# Side-chain choices for a nanobody against thioredoxin

This site on thioredoxin posed a problem of mixed chemistry. A tryptophan, a cysteine, a proline and several isoleucines lay among acidic residues and arginines, mostly on loops. A binder had to cover the nonpolar surface while leaving the nearby charges either paired or in contact with water.

The binder was a 120-residue nanobody (VHH), numbered here sequentially along its chain and not by an antibody scheme. Nothing was measured at the bench: all structures and effects on binding were a model's predictions.

Target sequence: MASNVTDKSFEEEVLKSDLPVLVDFWAEWCSPCRMLTPIIEEISKDLESKVKVLKMNIDENPEIPSKYGIRSIPTVMLFKNGEQKDTKVGLHQKNSLIEWINNNI

Starting nanobody: QLQLVESGGGLVQAGGSLRLSCTASGRTTMMGWFRQGPGKEREFVARIIVINGRTYYADSVKGRFTISRDNAKNTLYLQMNSLKSEDTAVYYCAALSPSNYSLTDLFDSWGKGTRVTVSS

The two are predicted to dock like this:
């Protein structure tokens, strides 16, 4: 199950992580975000040893989304060695996301 | 086109209470209140997420104002208690269309406003 990350915990859980980190930016009012949730949970399980999967609620955590220029949701962002590697906007299928993750970690 | 009609504004003494209403003509995913005081820029007051009722407030109104919504009447409310002269403003209802997921213009529909004057 993908854990939550907050504005306060982002540095420790994302930027200082030994593993690459996938961050899913979402909100309760966002229907395609809710459709992406089961896909993100499957990826978290399938890639448990390769990538850390976290979720950030943008209503509860306004600072990090603003800092990284998140202009719409859903958005997933991949971090490695403390740096942003790549971003995908919108709803995507599981196989597309896994291929994208593998190409960037 | 979504239409938002505010009501309930008026003159009230400091320390008093007032309840604002806003009726929406169509479906929304989020609704909120903003206000613009004399000579000031429009500022956020409160918002509510339609699907789960979660609320967010500006620090200046926390504990004094309560936002709520009647789903059956498609009506947004703002209960304003312990009013201060600083609360004098035109209050605007705002809403987000169901298919809009942009964060740059979070609210895409606005009412014409209702005036609240708090006398000392």

In the starting design, binder residues Ile49, Leu96, Tyr101, Leu103 and Leu106 gathered around target Trp29. Tyr101 and Leu103 also made backbone hydrogen bonds to target Ile73 and Arg71, respectively. Binder Arg47, Arg54 and Tyr56 met the target's acidic patch of Glu28, Asp59 and Glu60. A script chose the swaps, and each variant was built on the running best and compared with it.

## The binder's long loop and target Arg71

Arg47→Gly + Leu103→Tyr scored far below the starting design. Binder Arg47 had formed a salt bridge with target Asp59, while Leu103 had nestled against target Trp29, Ile58 and the stretch from Ile70 to Ile73. The variant could not be placed reliably on the target. Either the lost charge or the bulkier ring might have been responsible, and neither swap was kept.

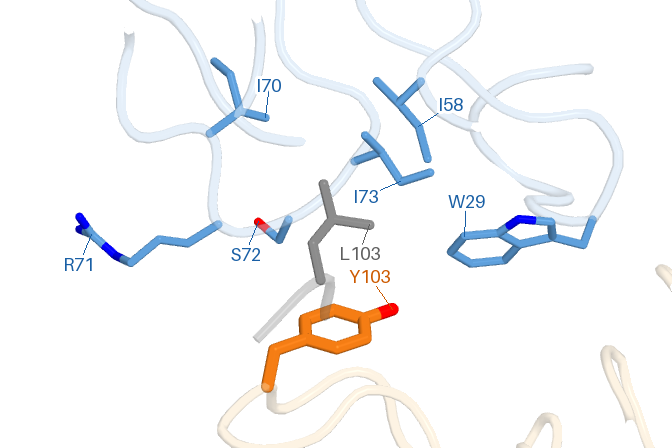
Leu103→Tyr is laid onto the earlier design's pose near target Trp29, Ile58 and Ile70 to Ile73, with the old side chain gray, the new one orange and target residues blue. The close-ups each come from a single predicted structure, whose polar contacts are dashed; the text counts only contacts that most of the models share.

With Leu96→Lys + Thr104→Asp, the modelled interaction got stronger. Binder Lys96 lay against target Trp29 as the leucine had, plausibly using its hydrocarbon stem. Thr104 had only grazed target Arg71, whereas Asp104 rested against it and formed a salt bridge. Elsewhere, binder Met30 came to touch target Trp29, while Tyr56 and Tyr101 lost their packing against target Glu60 and Ile73, respectively. The gain could not be assigned to one swap, and both entered the running best.

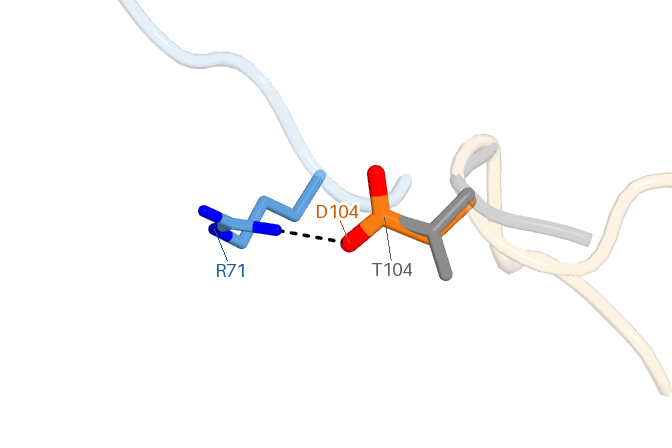
Thr104→Asp is shown beside target Arg71.

Asn52→His + Leu103→Tyr + Asp104→Trp was far inferior by the score. Binder Asn52 had only brushed target Glu28, but Leu103 had occupied the nonpolar patch and Asp104 had paired with target Arg71. No dependable pose emerged. Adjacent large rings may have crowded the loop, and the tryptophan could not have replaced the acid's charge.

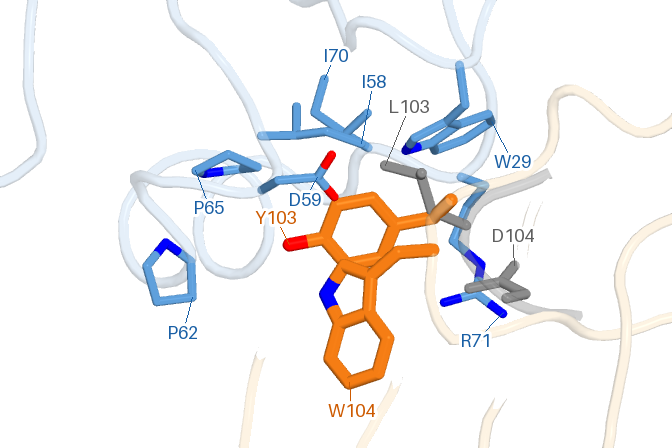
Leu103→Tyr + Asp104→Trp is shown with target residues including Trp29, Ile58, Ile70 and Arg71.

Ser102→Arg scored above the running best and was carried forward. Both the old and the new side chain made only glancing contact with target Trp29, Arg71 and Ser72. Binder Tyr56 regained its packing against target Glu60, but the contacts at position 102 itself did not explain the improvement.

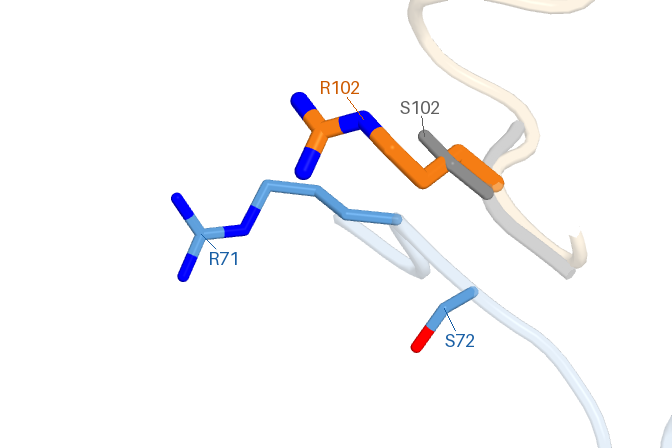
Ser102→Arg is shown near target Arg71 and Ser72.

Lys96→Tyr + Tyr101→Val + Arg102→Phe made the modelled interaction much weaker. Binder Tyr101 had covered target Trp29, Cys30 and Pro32, Lys96 had flanked the same tryptophan, and Arg102 had been peripheral. The variant had no trustworthy placement. A short, branched valine probably could not span the surface that tyrosine had covered, although the new aromatic residues may also have interfered.

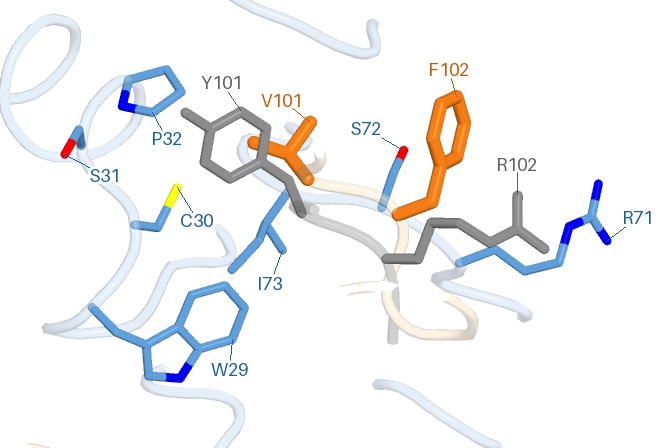
Tyr101→Val + Arg102→Phe is shown with target Trp29 to Pro32 and Arg71 to Ile73.

## Binder positions 104 and 105 at the rim

Asp104→Thr + Asp105→Asn scored below the running best. In that design, binder Asp104 lay against target Arg71, though no longer with a clear salt bridge, and the threonine scarcely reached it. Position 105 had no lasting target contact with either side chain. Binder Tyr56 also lost its packing against target Glu60.

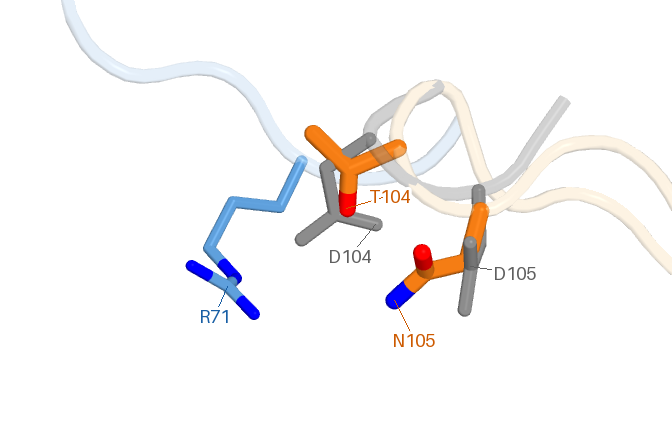
Asp104→Thr + Asp105→Asn is shown with target Arg71.

Asp104→Thr alone was inferior by the score. Close contact with target Arg71 again dwindled to a light touch. This suggested that an acid suited the neighbouring positive charge better than a small neutral residue did, at least in this version of the loop.

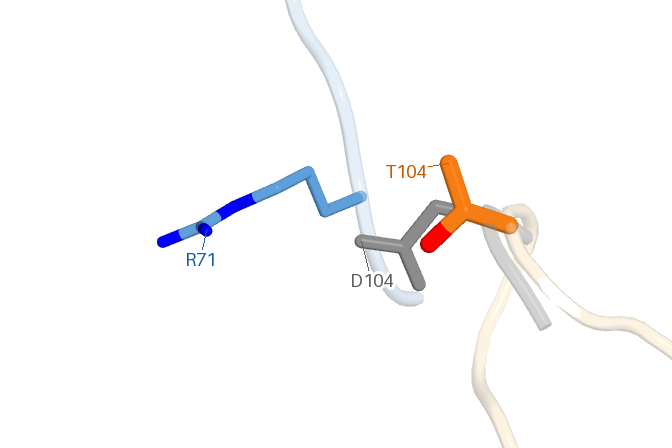
Asp104→Thr is shown next to target Arg71.

Asp105→Asn alone left the score about level and was not adopted. Neither the acid nor the amide engaged the target steadily. Taken together, the single swaps pointed to position 104 as the source of the pair's decline.

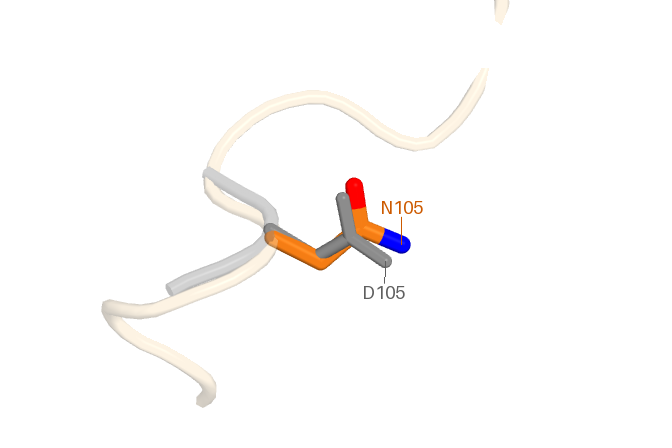
Asp105→Asn is shown with no target residue near enough to draw.

Thr28→Ser + Ser99→Gly + Asp104→Thr was superior by the score and became the running best. Binder positions 28 and 99 had no persistent target contact before or after. This time Thr104 stayed against target Arg71, and binder Tyr101 recovered its packing against target Ile73. Since Asp104→Thr had been unfavorable alone, one or both companion swaps presumably compensated. Glycine permits backbone angles that other residues resist and may have let the loop settle differently, but its effect was not isolated.

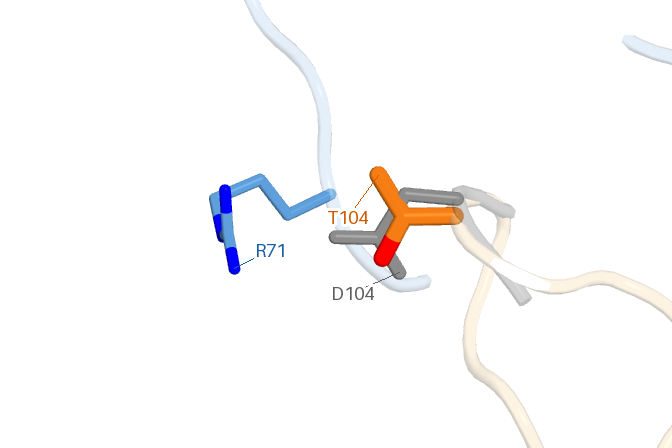
Asp104→Thr is shown in this variant alongside target Arg71.

## Around target Trp29

For Tyr101→Met + Thr104→Tyr, the modelled interaction became much weaker. Binder Met101 kept the backbone hydrogen bond to target Ile73 and still touched Cys30 and Pro32, but it lacked the ring's packing against Trp29 and Ile73. Binder Leu103 also came away from target Trp29. Tyr104 remained against target Arg71, and binder Arg54 gained a salt bridge to target Glu28. Poorer coverage of the tryptophan was a likely cost, though the two swaps were not separated.

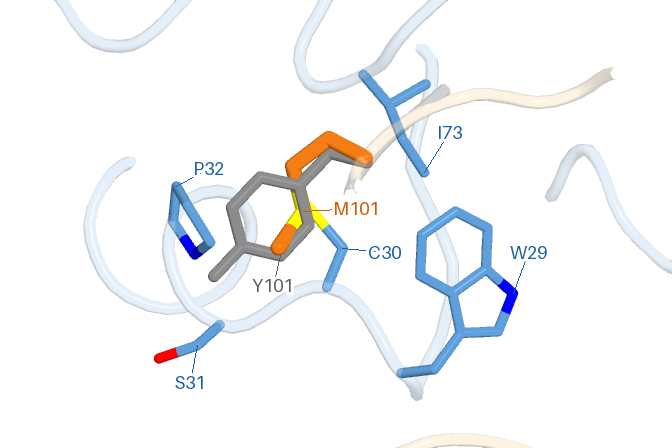
Tyr101→Met is shown with target Trp29, Cys30, Ser31, Pro32 and Ile73.

Ile49→Arg scored far below the running best. The isoleucine had pressed against target Trp29, and with arginine there the model found no convincing pose. A long, charged side chain apparently could not stand in for a compact nonpolar one, even with target acids nearby.

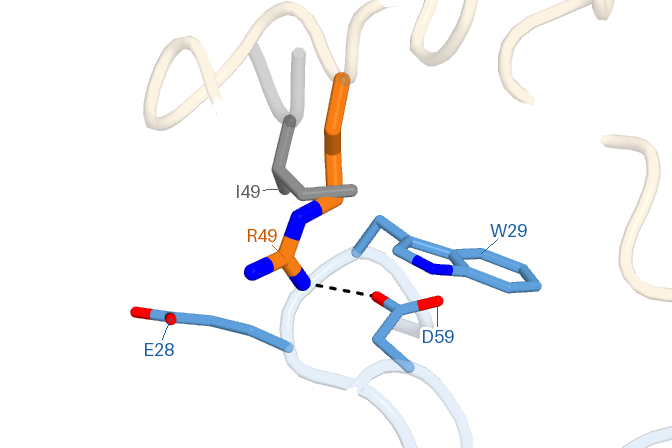
Ile49→Arg is shown among target Glu28, Trp29 and Asp59.

Asn52→Arg + Leu103→Tyr + Thr104→Asp weakened the modelled interaction. Binder Tyr103 retained the backbone bond to target Arg71 and the contacts with Ile58 and Ile70. It also reached target Pro65, but gave up leucine's packing against Trp29 and Arg71 to Ile73. Binder Asp104 added a salt bridge and a backbone hydrogen bond to target Arg71, while Arg52, like the asparagine, merely skimmed target Glu28.

Elsewhere, binder Arg102 came close to the like charge of target Arg71, and Tyr101 lost its packing against target Ile73. Tyrosine could therefore be accommodated at 103, but the new polar contacts seemed not to offset the altered packing and possible repulsion.

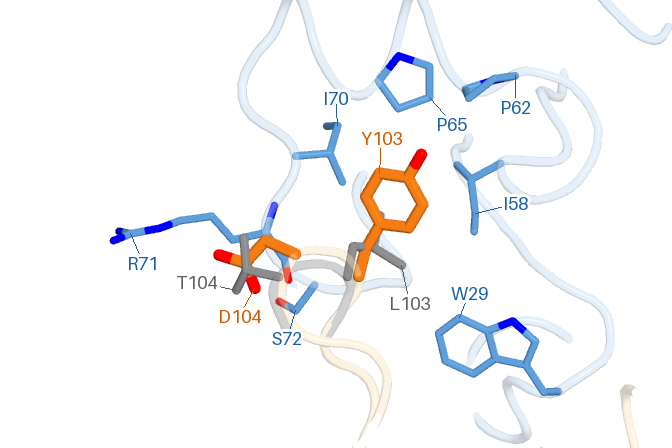
Leu103→Tyr + Thr104→Asp is shown with target residues including Trp29, Ile58, Pro65, Ile70 and Arg71.

By the score, Thr29→Ser + Lys96→Gln + Asp105→Asn was far inferior. Binder position 29 still only grazed target Trp29, Gln96 still lay against that ring, and position 105 still had no steady partner. Binder Thr104 lost its packing against target Arg71, while Asn52 gained a hydrogen bond and Arg54 a salt bridge to target Glu28. Removing the lysine's charge may have mattered, but these modest shifts did not account for so large a drop.

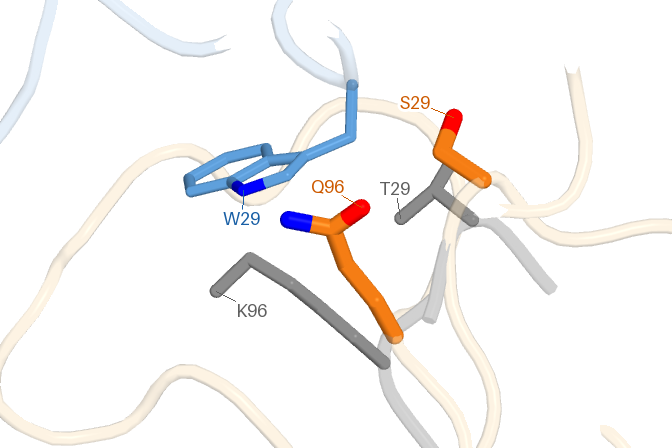
Thr29→Ser + Lys96→Gln on the binder is shown beside target Trp29.

Ile49→Asn left the modelled interaction much weaker. The isoleucine's contact with target Trp29 gave way to a complex with no reliable arrangement. Asparagine is fairly close to isoleucine in size, so this result and the arginine result together suggested that position 49 needed nonpolar character.

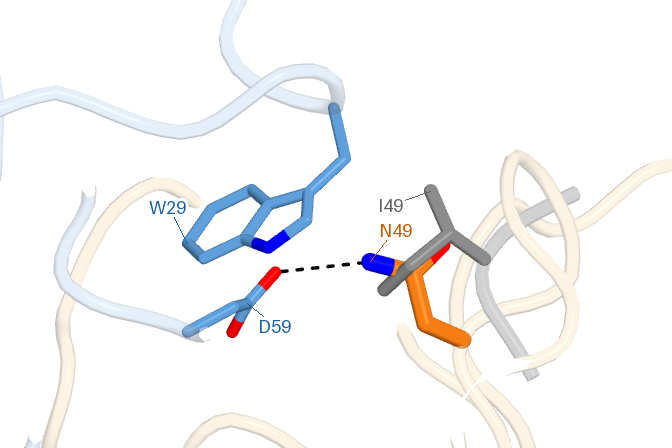
Ile49→Asn is shown with target Trp29 and Asp59.

## The acidic patch and the surrounding binder loops

Thr29→Trp + Asn52→Tyr scored far below the running best. Binder Thr29 and Asn52 had sat at the fringe, lightly touching target Trp29 and Glu28, respectively. The variant's position on the target was uncertain. One or both rings may have been too large for the available space or may have disturbed the binder's own loops.

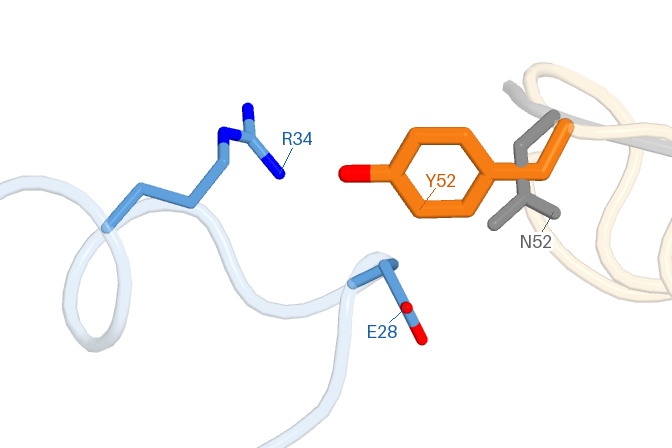
Asn52→Tyr is laid onto the earlier design's pose near target Glu28 and Arg34.

Asn100→Ile proved far inferior by the score. Both side chains made only marginal contact with target Trp29, and binder Asn52 and Arg54 gained polar contacts with target Glu28, so the interface offered no clear explanation. Asparagine often supports turns that a branched isoleucine fits poorly, making a change in loop shape one possibility.

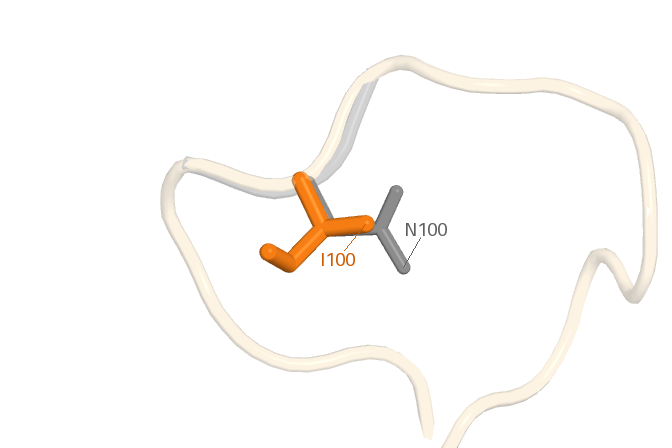
Asn100→Ile is shown with no target residue within drawing range.

With Ile49→His + Tyr56→Asn + Leu103→Lys, the modelled interaction got much weaker. Binder Ile49 and Leu103 had both bordered target Trp29, and Tyr56 had lain across target Asp59 and Glu60, hydrogen bonding to the latter. No credible pose remained. The swaps put polar or charged groups at nonpolar contacts and removed the tyrosine ring, and any of these changes could have contributed.

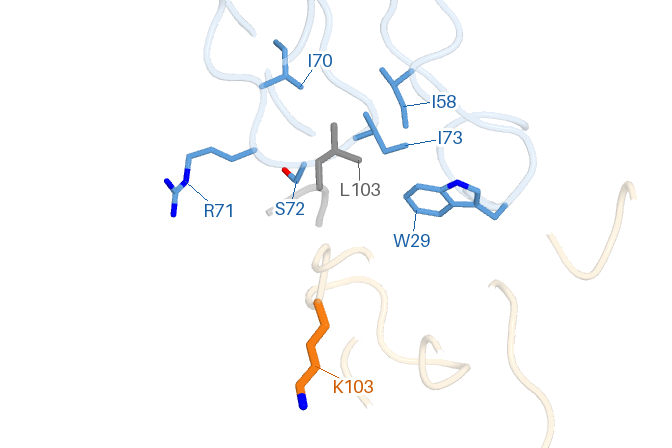
Leu103→Lys is laid onto the earlier design's pose beside target Trp29, Ile58 and Ile70 to Ile73.

## The whole interface

The best design overall came from the Thr28→Ser + Ser99→Gly + Asp104→Thr variant. It scored far above the start, and its interface was predicted with confidence. Because position 104 had returned to threonine, its net swaps were Thr28→Ser + Leu96→Lys + Ser99→Gly + Ser102→Arg.

Final nanobody: QLQLVESGGGLVQAGGSLRLSCTASGRSTMMGWFRQGPGKEREFVARIIVINGRTYYADSVKGRFTISRDNAKNTLYLQMNSLKSEDTAVYYCAAKSPGNYRLTDLFDSWGKGTRVTVSS

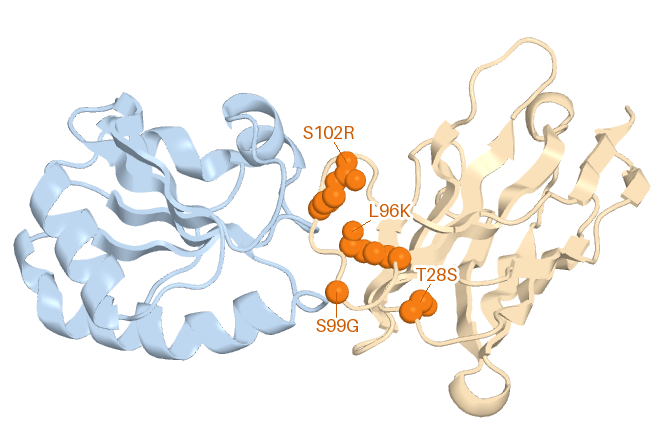
The final complex is shown with thioredoxin pale blue, the nanobody pale orange and the side chains that differ from the start as orange spheres.

The predictions favored a binder that surrounded target Trp29 with hydrocarbon surface: a compact nonpolar residue at 49, an aromatic tyrosine at 101 and leucine at 103, supported by Met30 and Lys96. Binder positions 101 and 103 also held the loop to target Ile73 and Arg71 through backbone hydrogen bonds. The evidence was most direct for Ile49, since 101 and 103 were changed only in combinations.

At the acidic patch, the favored design paired binder Arg47 with target Asp59 and Arg54 with target Glu60. Binder Tyr56 lay across both acids, and Ile51 rested against target Glu28. Near target Arg71, the predictions preferred arginine to serine at binder position 102, and accepted aspartate or threonine at 104 depending on the accompanying swaps.

The predictions disfavored polar or charged residues at binder position 49 and isoleucine in place of Asn100. They also disfavored combinations that replaced Tyr101 or Leu103 or put large rings at binder positions 29 and 52. Extra salt bridges at the rim did not rescue variants that had lost packing against the target's tryptophan.